Q: How does a small helical protein hold on to a surface rich in leucine and methionine but interrupted by arginines and exposed backbone? Greasy side chains favor burial, while polar groups need partners if they are to give up water. That is the problem at this site on an HTH-type transcriptional regulator from Verrucomicrobiota.

The target is: MPLCPTRLEMVEVTARLCQMLGMPRSAGQIYGLLYLSPHVLGLDEIAESLGISKASASTGTRQLLAWHAVRQVWKQGDRKDYFEAQTDLAEVLRSNYAGFFRPKLENSQRRVGSLLASLESDRKSGAVEREEYQLCKERLESLARLQNRVQKLLPLAENLL

The starting design, a 63-residue minibinder, is: VRELLQQAMRLLRKIRRRARIIIQYLKDDGGSEPDKILIKFLRRLIAQLDHWLEKVKEEERNL

This is the structural model for those sequences.
């Protein structure tokens, strides 16, 4: 059955909102479809409802999963993947912080630490000249200080959500 | 539809308010190199949030 006017309007609005954010319109269409869907939907249902290819539905759904805007749901006795929207935007933001941003920052901090350790090893072995060592050390330490300042500000941002 | 747009506006305003608070905190703390970098980033974020807020308001008006 075709989408009712309200659901079609939602699909169009969310498509425009995603486009505004620099995100694919198809991801926005899928989110709007799922937002007002009374049931979880599989990829075939998403593609049919929106008149988009199965490839576009798959790609857009993967993007929404990565953004924590949709969740994957399984049905008992069914091997297909089903999806539903996270309709609380504040929760979408929190999930991206916890599941994406915070781990990425922590990993980056570890990588900078590893680079500093490697640089010290290179200095001791003579693999780096003194001027190069000082430049690299200064740059890496400056980056580490920035990362640490961001880390210390996160509780303030978290308490505001 | 209106509910989603209102949610989005509330969230964007909250983020903007907190970005302003963080900028003031960083300015009061003496302007270290990391703080200057962060203030510049947060000012750009506020400009982007203002743009997004206007677009969301426009979508709501067109309902």
């Amino acid at each position: 059955m075709p989408l009712c006017p309200t659901r079609l309007e939602m699909v169009e609005v969310t498509a425009r909102l995603c486009q505004m954010l620099g995100m694919p319109r198809s991801a926005g269409q899928i989110y709007g479809l799922l937002y007002l869907s009374p049931h979880v939907l599989g990829l075939d249902e998403i593609a049919e409802s929106l008149g988009i290819s199965k490839a576009s539905a798959s790609t857009g759904t993967r993007q929404l999963l990565a953004w924590h805007a949709v969740r994957q749901v399984w049905k008992q006795g069914d091997r297909k993947d089903y999806f539903e929207a996270q309709t609380d935007l504040a929760e979408v933001l929190r999930s991206n912080y916890a599941g994406f941003f915070r781990p990425k920052l922590e990993n980056s901090q570890r990588r900078v630490g590893s680079l500093l350790a490697s640089l010290e090893s290179d200095r001791k072995s003579g693999a780096v000249e003194r001027e190069e060592y000082q430049l690299c050390k200064e740059r890496l330490e400056s980056l580490a200080r920035l990362q640490n300042r961001v880390q210390k500000l996160l509780p303030l941002a978290e308490n505001l959500l | 539809v209106r509910e989603l747009l209102q949610q989005a506006m509330r969230l964007l305003r909250k983020i903007r308010r907190r970005a302003r608070i963080i900028i003031q905190y960083l300015k009061d703390d003496g302007g270290s190199e990391p703080d200057k970098i962060l203030i510049k980033f947060l000012r750009r974020l506020i400009a982007q949030l203002d743009h997004w807020l206007e677009k969301v308001k426009e979508e709501e008006r067109n309902l």

A: The binder addresses it with two helices, and each step compares an edited binder with the best design so far. All structures and binding outcomes here are computed predictions, and none comes from an assay.

Q: Is E59→R predicted to be deleterious to binding?

A: Yes, severely. E59, on the binder's second helix, forms a salt bridge with target R16. With arginine there, the binder has no reliable placement, plausibly because an attraction becomes a repulsion between positive charges.

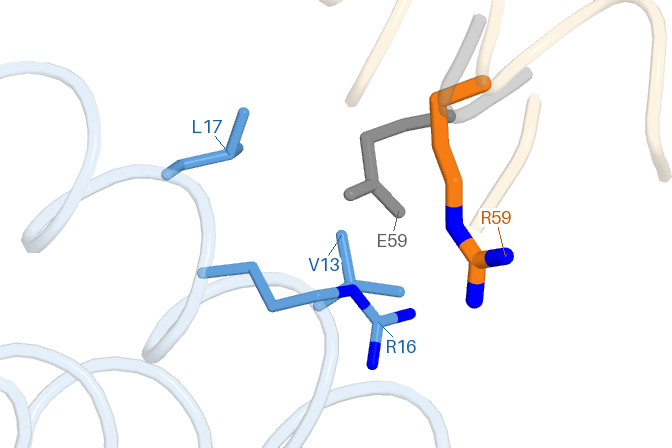
E59→R is overlaid on the earlier pose near target V13, R16 and L17, with the old side chain gray, the new one orange and the target's residues blue. Throughout, dashed lines are the polar contacts of just the one model drawn; a bond that most other predictions lack is treated as absent in the text.

Q: What happens to predicted affinity with L11→K/I15→K?

A: It falls sharply. On the binder's first helix, L11 rests against target L89, A90 and L93, and I15 also meets target L93. The variant finds no dependable pose. Burying charges among leucines is probably costly, though this step cannot divide the blame between the edits.

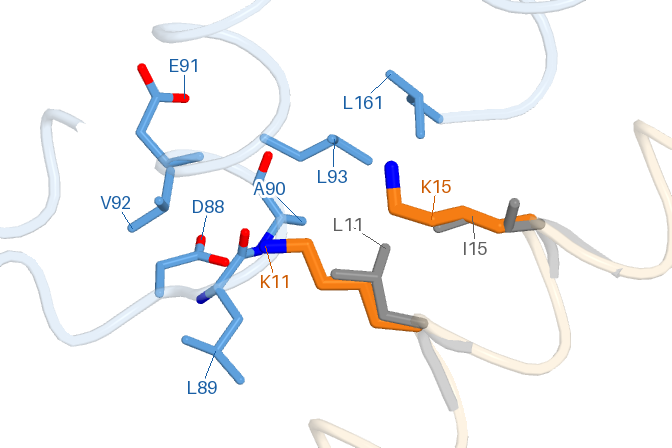
L11→K/I15→K is overlaid on the earlier pose near target L89, A90 and L93.

Q: Is the L38→Q variant predicted to bind more strongly?

A: No, it is expected to bind far more weakly. Binder L38, on the second helix, nestles against target L146, R149 and V150. Glutamine leaves the docking uncertain, which suggests that a polar amide is a poor match for this largely greasy patch.

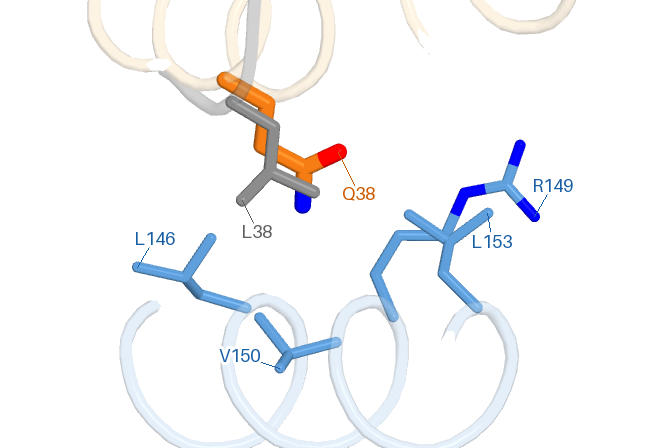
L38→Q is overlaid on the earlier pose among target L146, R149, V150 and L153.

Q: How does Y25→L fare against the best design so far?

A: About equally, by prediction. The first-helix tyrosine lies against target L153, whereas leucine only grazes target L156. The aromatic ring seems dispensable, but the edit brings no gain and is not kept.

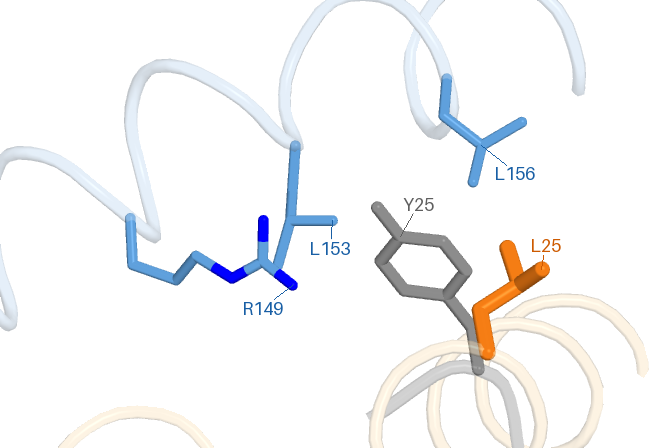
Y25→L is shown with target R149, L153 and L156.

Q: Is Q7→F expected to harm binding?

A: Yes, greatly. Q7, on the binder's first helix, hydrogen bonds to target Y35 and to the backbone of target T87 and L89. A phenyl ring cannot make those bonds and may leave these polar groups covered without a partner. No trustworthy complex emerges.

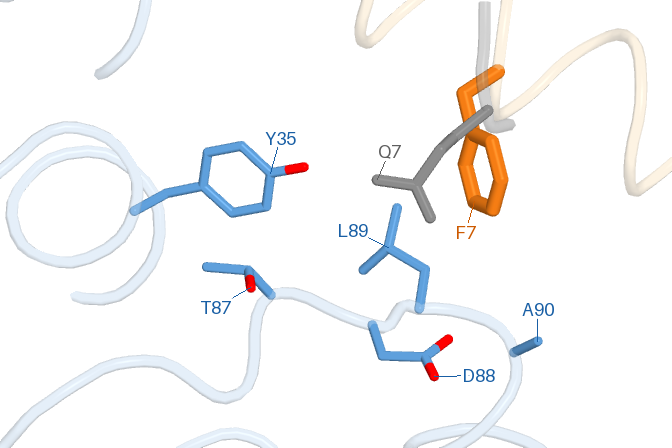
Q7→F is shown with target Y35, T87, D88 and L89.

Q: What does K14→L do to modelled affinity?

A: Affinity holds steady in the prediction. The first-helix lysine leans on target L161, and leucine just brushes target L160. The positive charge appears unnecessary here, but a greasy replacement adds nothing, so lysine stays.

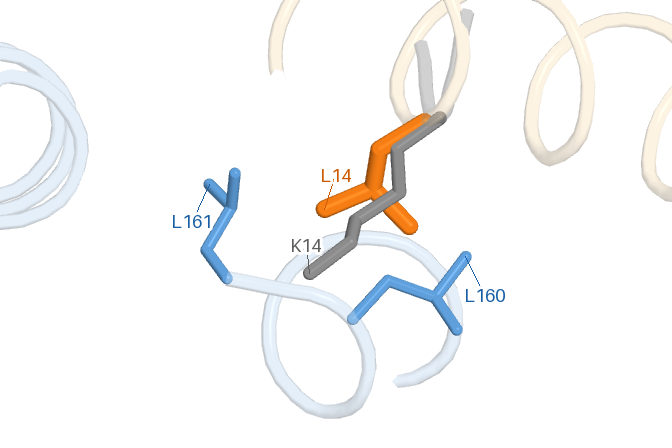
K14→L is shown beside target L160 and L161.

Q: Is K14→L/R18→E predicted to bind more tightly?

A: No, much more weakly, with no settled pose. In the starting binder, K14 meets target L161, and R18, a helical turn along, meets target L160. Since K14→L alone is neutral, suspicion falls on R18→E, at least in this pairing. A negative charge may be unwelcome beside the leucines that end the target chain.

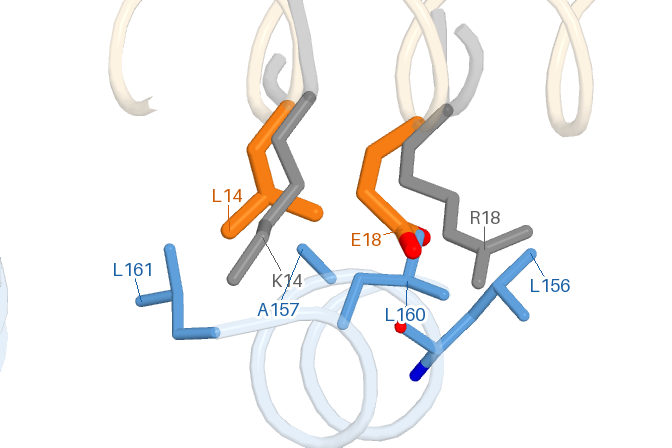
K14→L/R18→E is overlaid on the earlier pose near target L156, L160 and L161.

Q: How does E59→Y compare with the best design so far?

A: It is predicted to fare far worse. Tyrosine cannot replace the salt bridge to target R16, and the binder's position becomes doubtful. Both a neutral and a positive replacement do badly, which points to the acidic group itself as valuable.

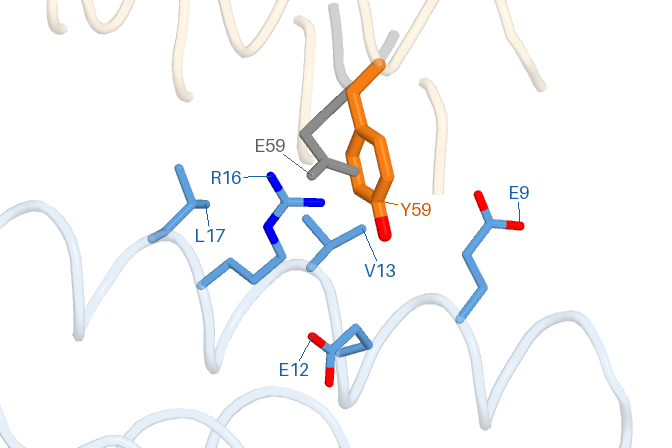
E59→Y is shown with target V13, R16 and L17.

Q: Is K14→Y deleterious in the predictions?

A: No, it is neutral. Where lysine touches target L161, tyrosine lies against target L160 and hydrogen bonds to its backbone. Binder P34 also picks up target R149. These new contacts bring no clear advantage, and the edit is set aside.

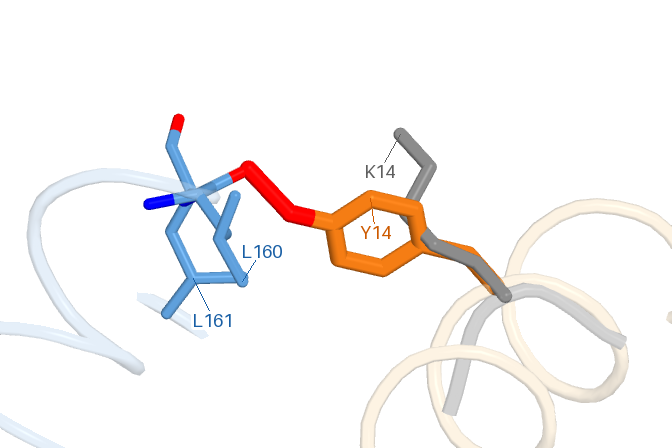
K14→Y is shown beside target L160 and L161.

Q: What happens to computed affinity when L11→M is introduced?

A: It falls. Methionine keeps leucine's contacts with target L89 and L93 but loses target A90, and a new contact between binder Y25 and target L156 does not compensate. Both side chains are hydrophobic, so leucine's branched shape probably fits better than a flexible, unbranched chain.

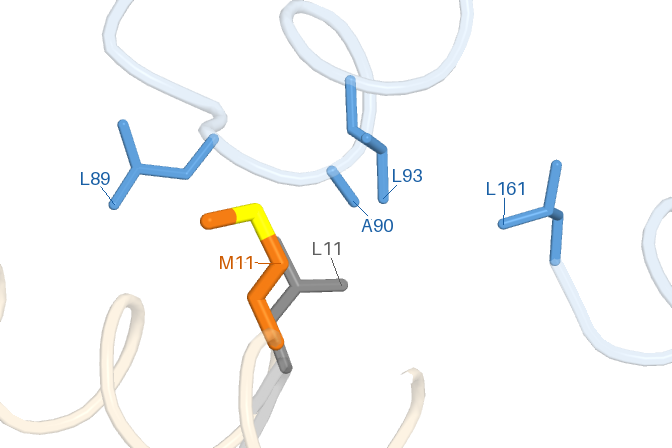
L11→M is shown with target L89, A90 and L93.

Q: Is the L11→Y variant expected to bind more strongly?

A: No, far more weakly. With tyrosine in leucine's place against target L89, A90 and L93, the binder cannot be placed with confidence. The ring and its hydroxyl may be too bulky and polar for a spot that already seems particular about shape.

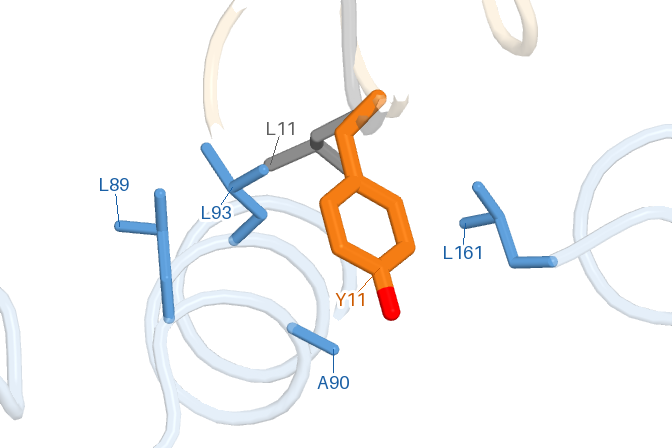
L11→Y is shown with target L89, A90, L93 and L161.

Q: How does K14→F/L26→E fare?

A: Far worse, according to the prediction. Binder K14 ordinarily meets target L161, and binder L26, late in the first helix, covers target L153. The variant has no convincing pose. Position 14 tolerates leucine and tyrosine, so a carboxylate against target L153 is the likelier cause, though neither edit is tested alone.

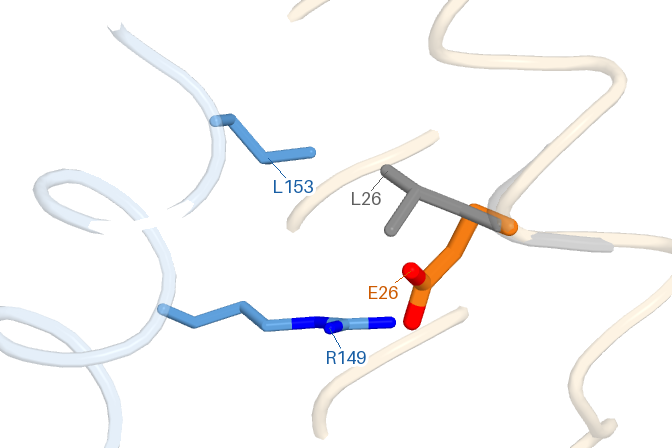
L26→E is overlaid on the earlier pose near target R149 and L153.

Q: Is Y25→R/D35→E predicted to impair binding?

A: Yes, badly. Binder Y25 contacts target L153, while D35, on the binder's second helix, forms a salt bridge with target R149. After the edits, the arrangement is unresolved. Arginine might be repelled by target R149, or the longer acid might misalign the bridge, and this step cannot tell which.

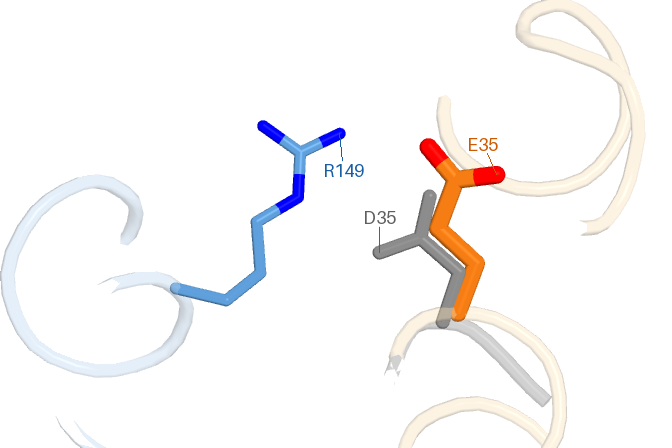
D35→E is overlaid on the earlier pose beside target R149.

Q: What becomes of predicted affinity with D29→E?

A: It stays about level. The aspartate, at the end of the binder's first helix, also forms a salt bridge with target R149, whereas glutamate scarcely makes contact. That particular bridge seems expendable, at least while the negative charge remains. The starting design is still the best design so far.

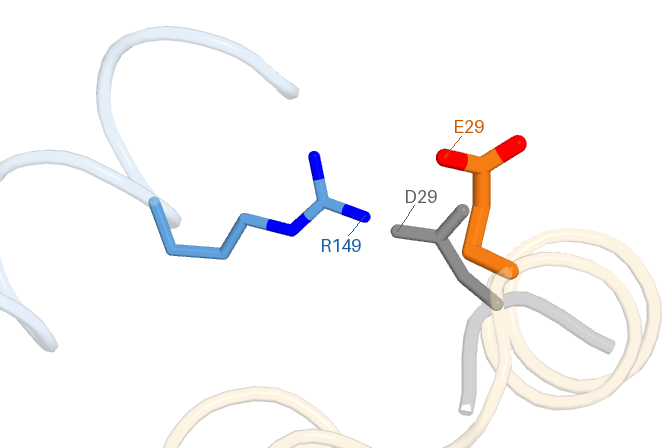
D29→E is shown beside target R149.

Q: Is the L38→I variant predicted to bind more strongly?

A: Yes, it appears to. Isoleucine retains target L146, R149 and V150 and also reaches target L153. Elsewhere, binder K14 gains a hydrogen bond to the backbone of target L160, and binder P34 meets target R149. Unlike glutamine, isoleucine keeps the position nonpolar, and branching nearer the backbone may suit the patch better. The edit is carried forward.

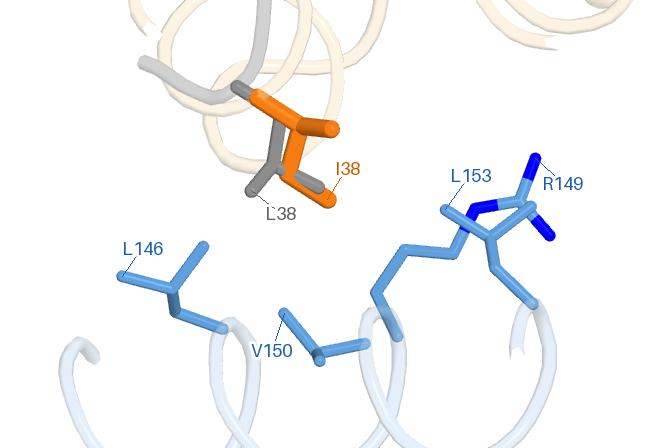
L38→I is shown among target L146, R149, V150 and L153.

Q: How does adding L4→F compare with the best design so far?

A: It is predicted to fare better. Leucine, early in the first helix, touches target M10, Y35 and L89. Phenylalanine keeps these and extends to target T14, L17 and Y31, although binder L5 loses its contact with target L17. The ring probably fills room that leucine leaves empty. This edit is kept too.

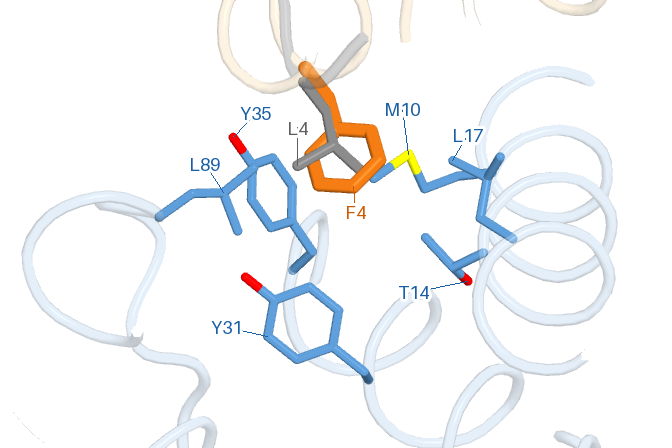
L4→F is shown among target M10, T14, L17, Y31, Y35 and L89.

Q: Is R18→A/K55→G expected to be deleterious?

A: No, it is predicted to be advantageous, and both edits are kept. Binder R18 at this stage lies on target L160 and hydrogen bonds to its backbone. Alanine gives up that bond but sits against target L160 and L161. On the second helix, binder K55 rests on target M20, while glycine only skims target L17 and M20. Binder I22 gains target L160, and binder E59 gains target L17. Trimming long, charged side chains may let the helices settle closer, but neither edit can be credited alone. Alanine's acceptance also suggests that the trouble with R18→E lies in adding an acid more than in losing arginine.

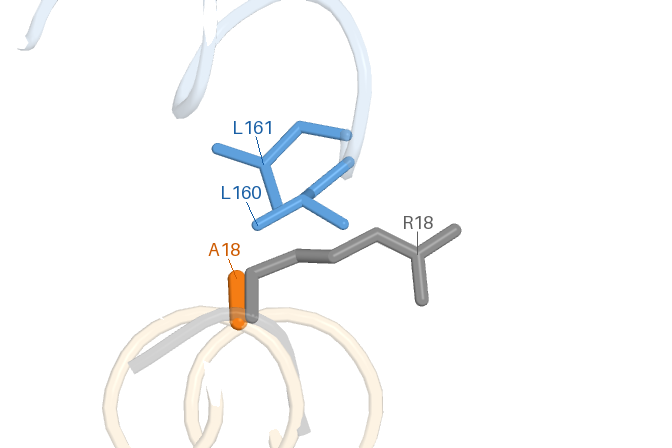
R18→A is shown beside target L160 and L161.

Q: Which design comes out best overall?

A: The one carrying L4→F/R18→A/L38→I/K55→G. It is predicted to bind far better than the starting design, with a confidently modelled interface.

Its sequence is: VREFLQQAMRLLRKIRRAARIIIQYLKDDGGSEPDKIIIKFLRRLIAQLDHWLEGVKEEERNL

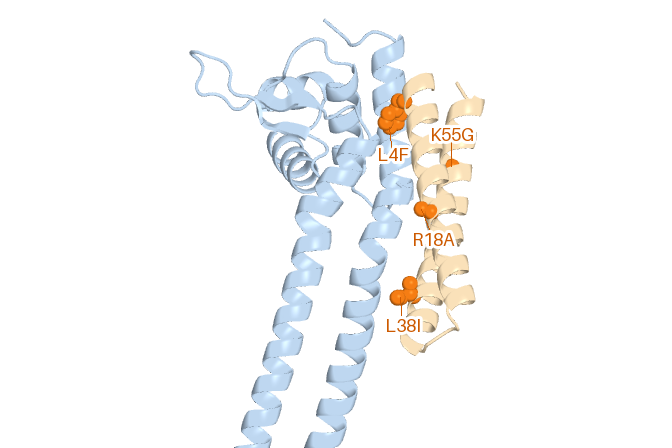
The whole final complex shows the target in pale blue and the binder in pale orange, with side chains that differ from the start as orange spheres.

Q: What does this target want from a binder?

A: The predictions favor well-fitted hydrophobic side chains. On the binder, that means phenylalanine at 4 against target M10, Y31 and Y35, leucine at 11 against target L89 and A90, and isoleucine at 38 against target L146, V150 and L153. Binder I15, I22, L26 and W52 extend this greasy face, though none is tested alone.

They also favor matched polar partners: binder Q7 for target Y35 and the nearby loop backbone, and binder E59 for target R16. Binder D29 and D35 pair with target R149, with less evidence that each bridge matters. Small residues at binder positions 18 and 55 are favored as a pair, while positions 14, 25 and 29 allow some variation.

They weigh against putting charged or polar groups on the hydrophobic patches, replacing binder L11 even with methionine, and giving up the polar contacts of binder Q7 or E59.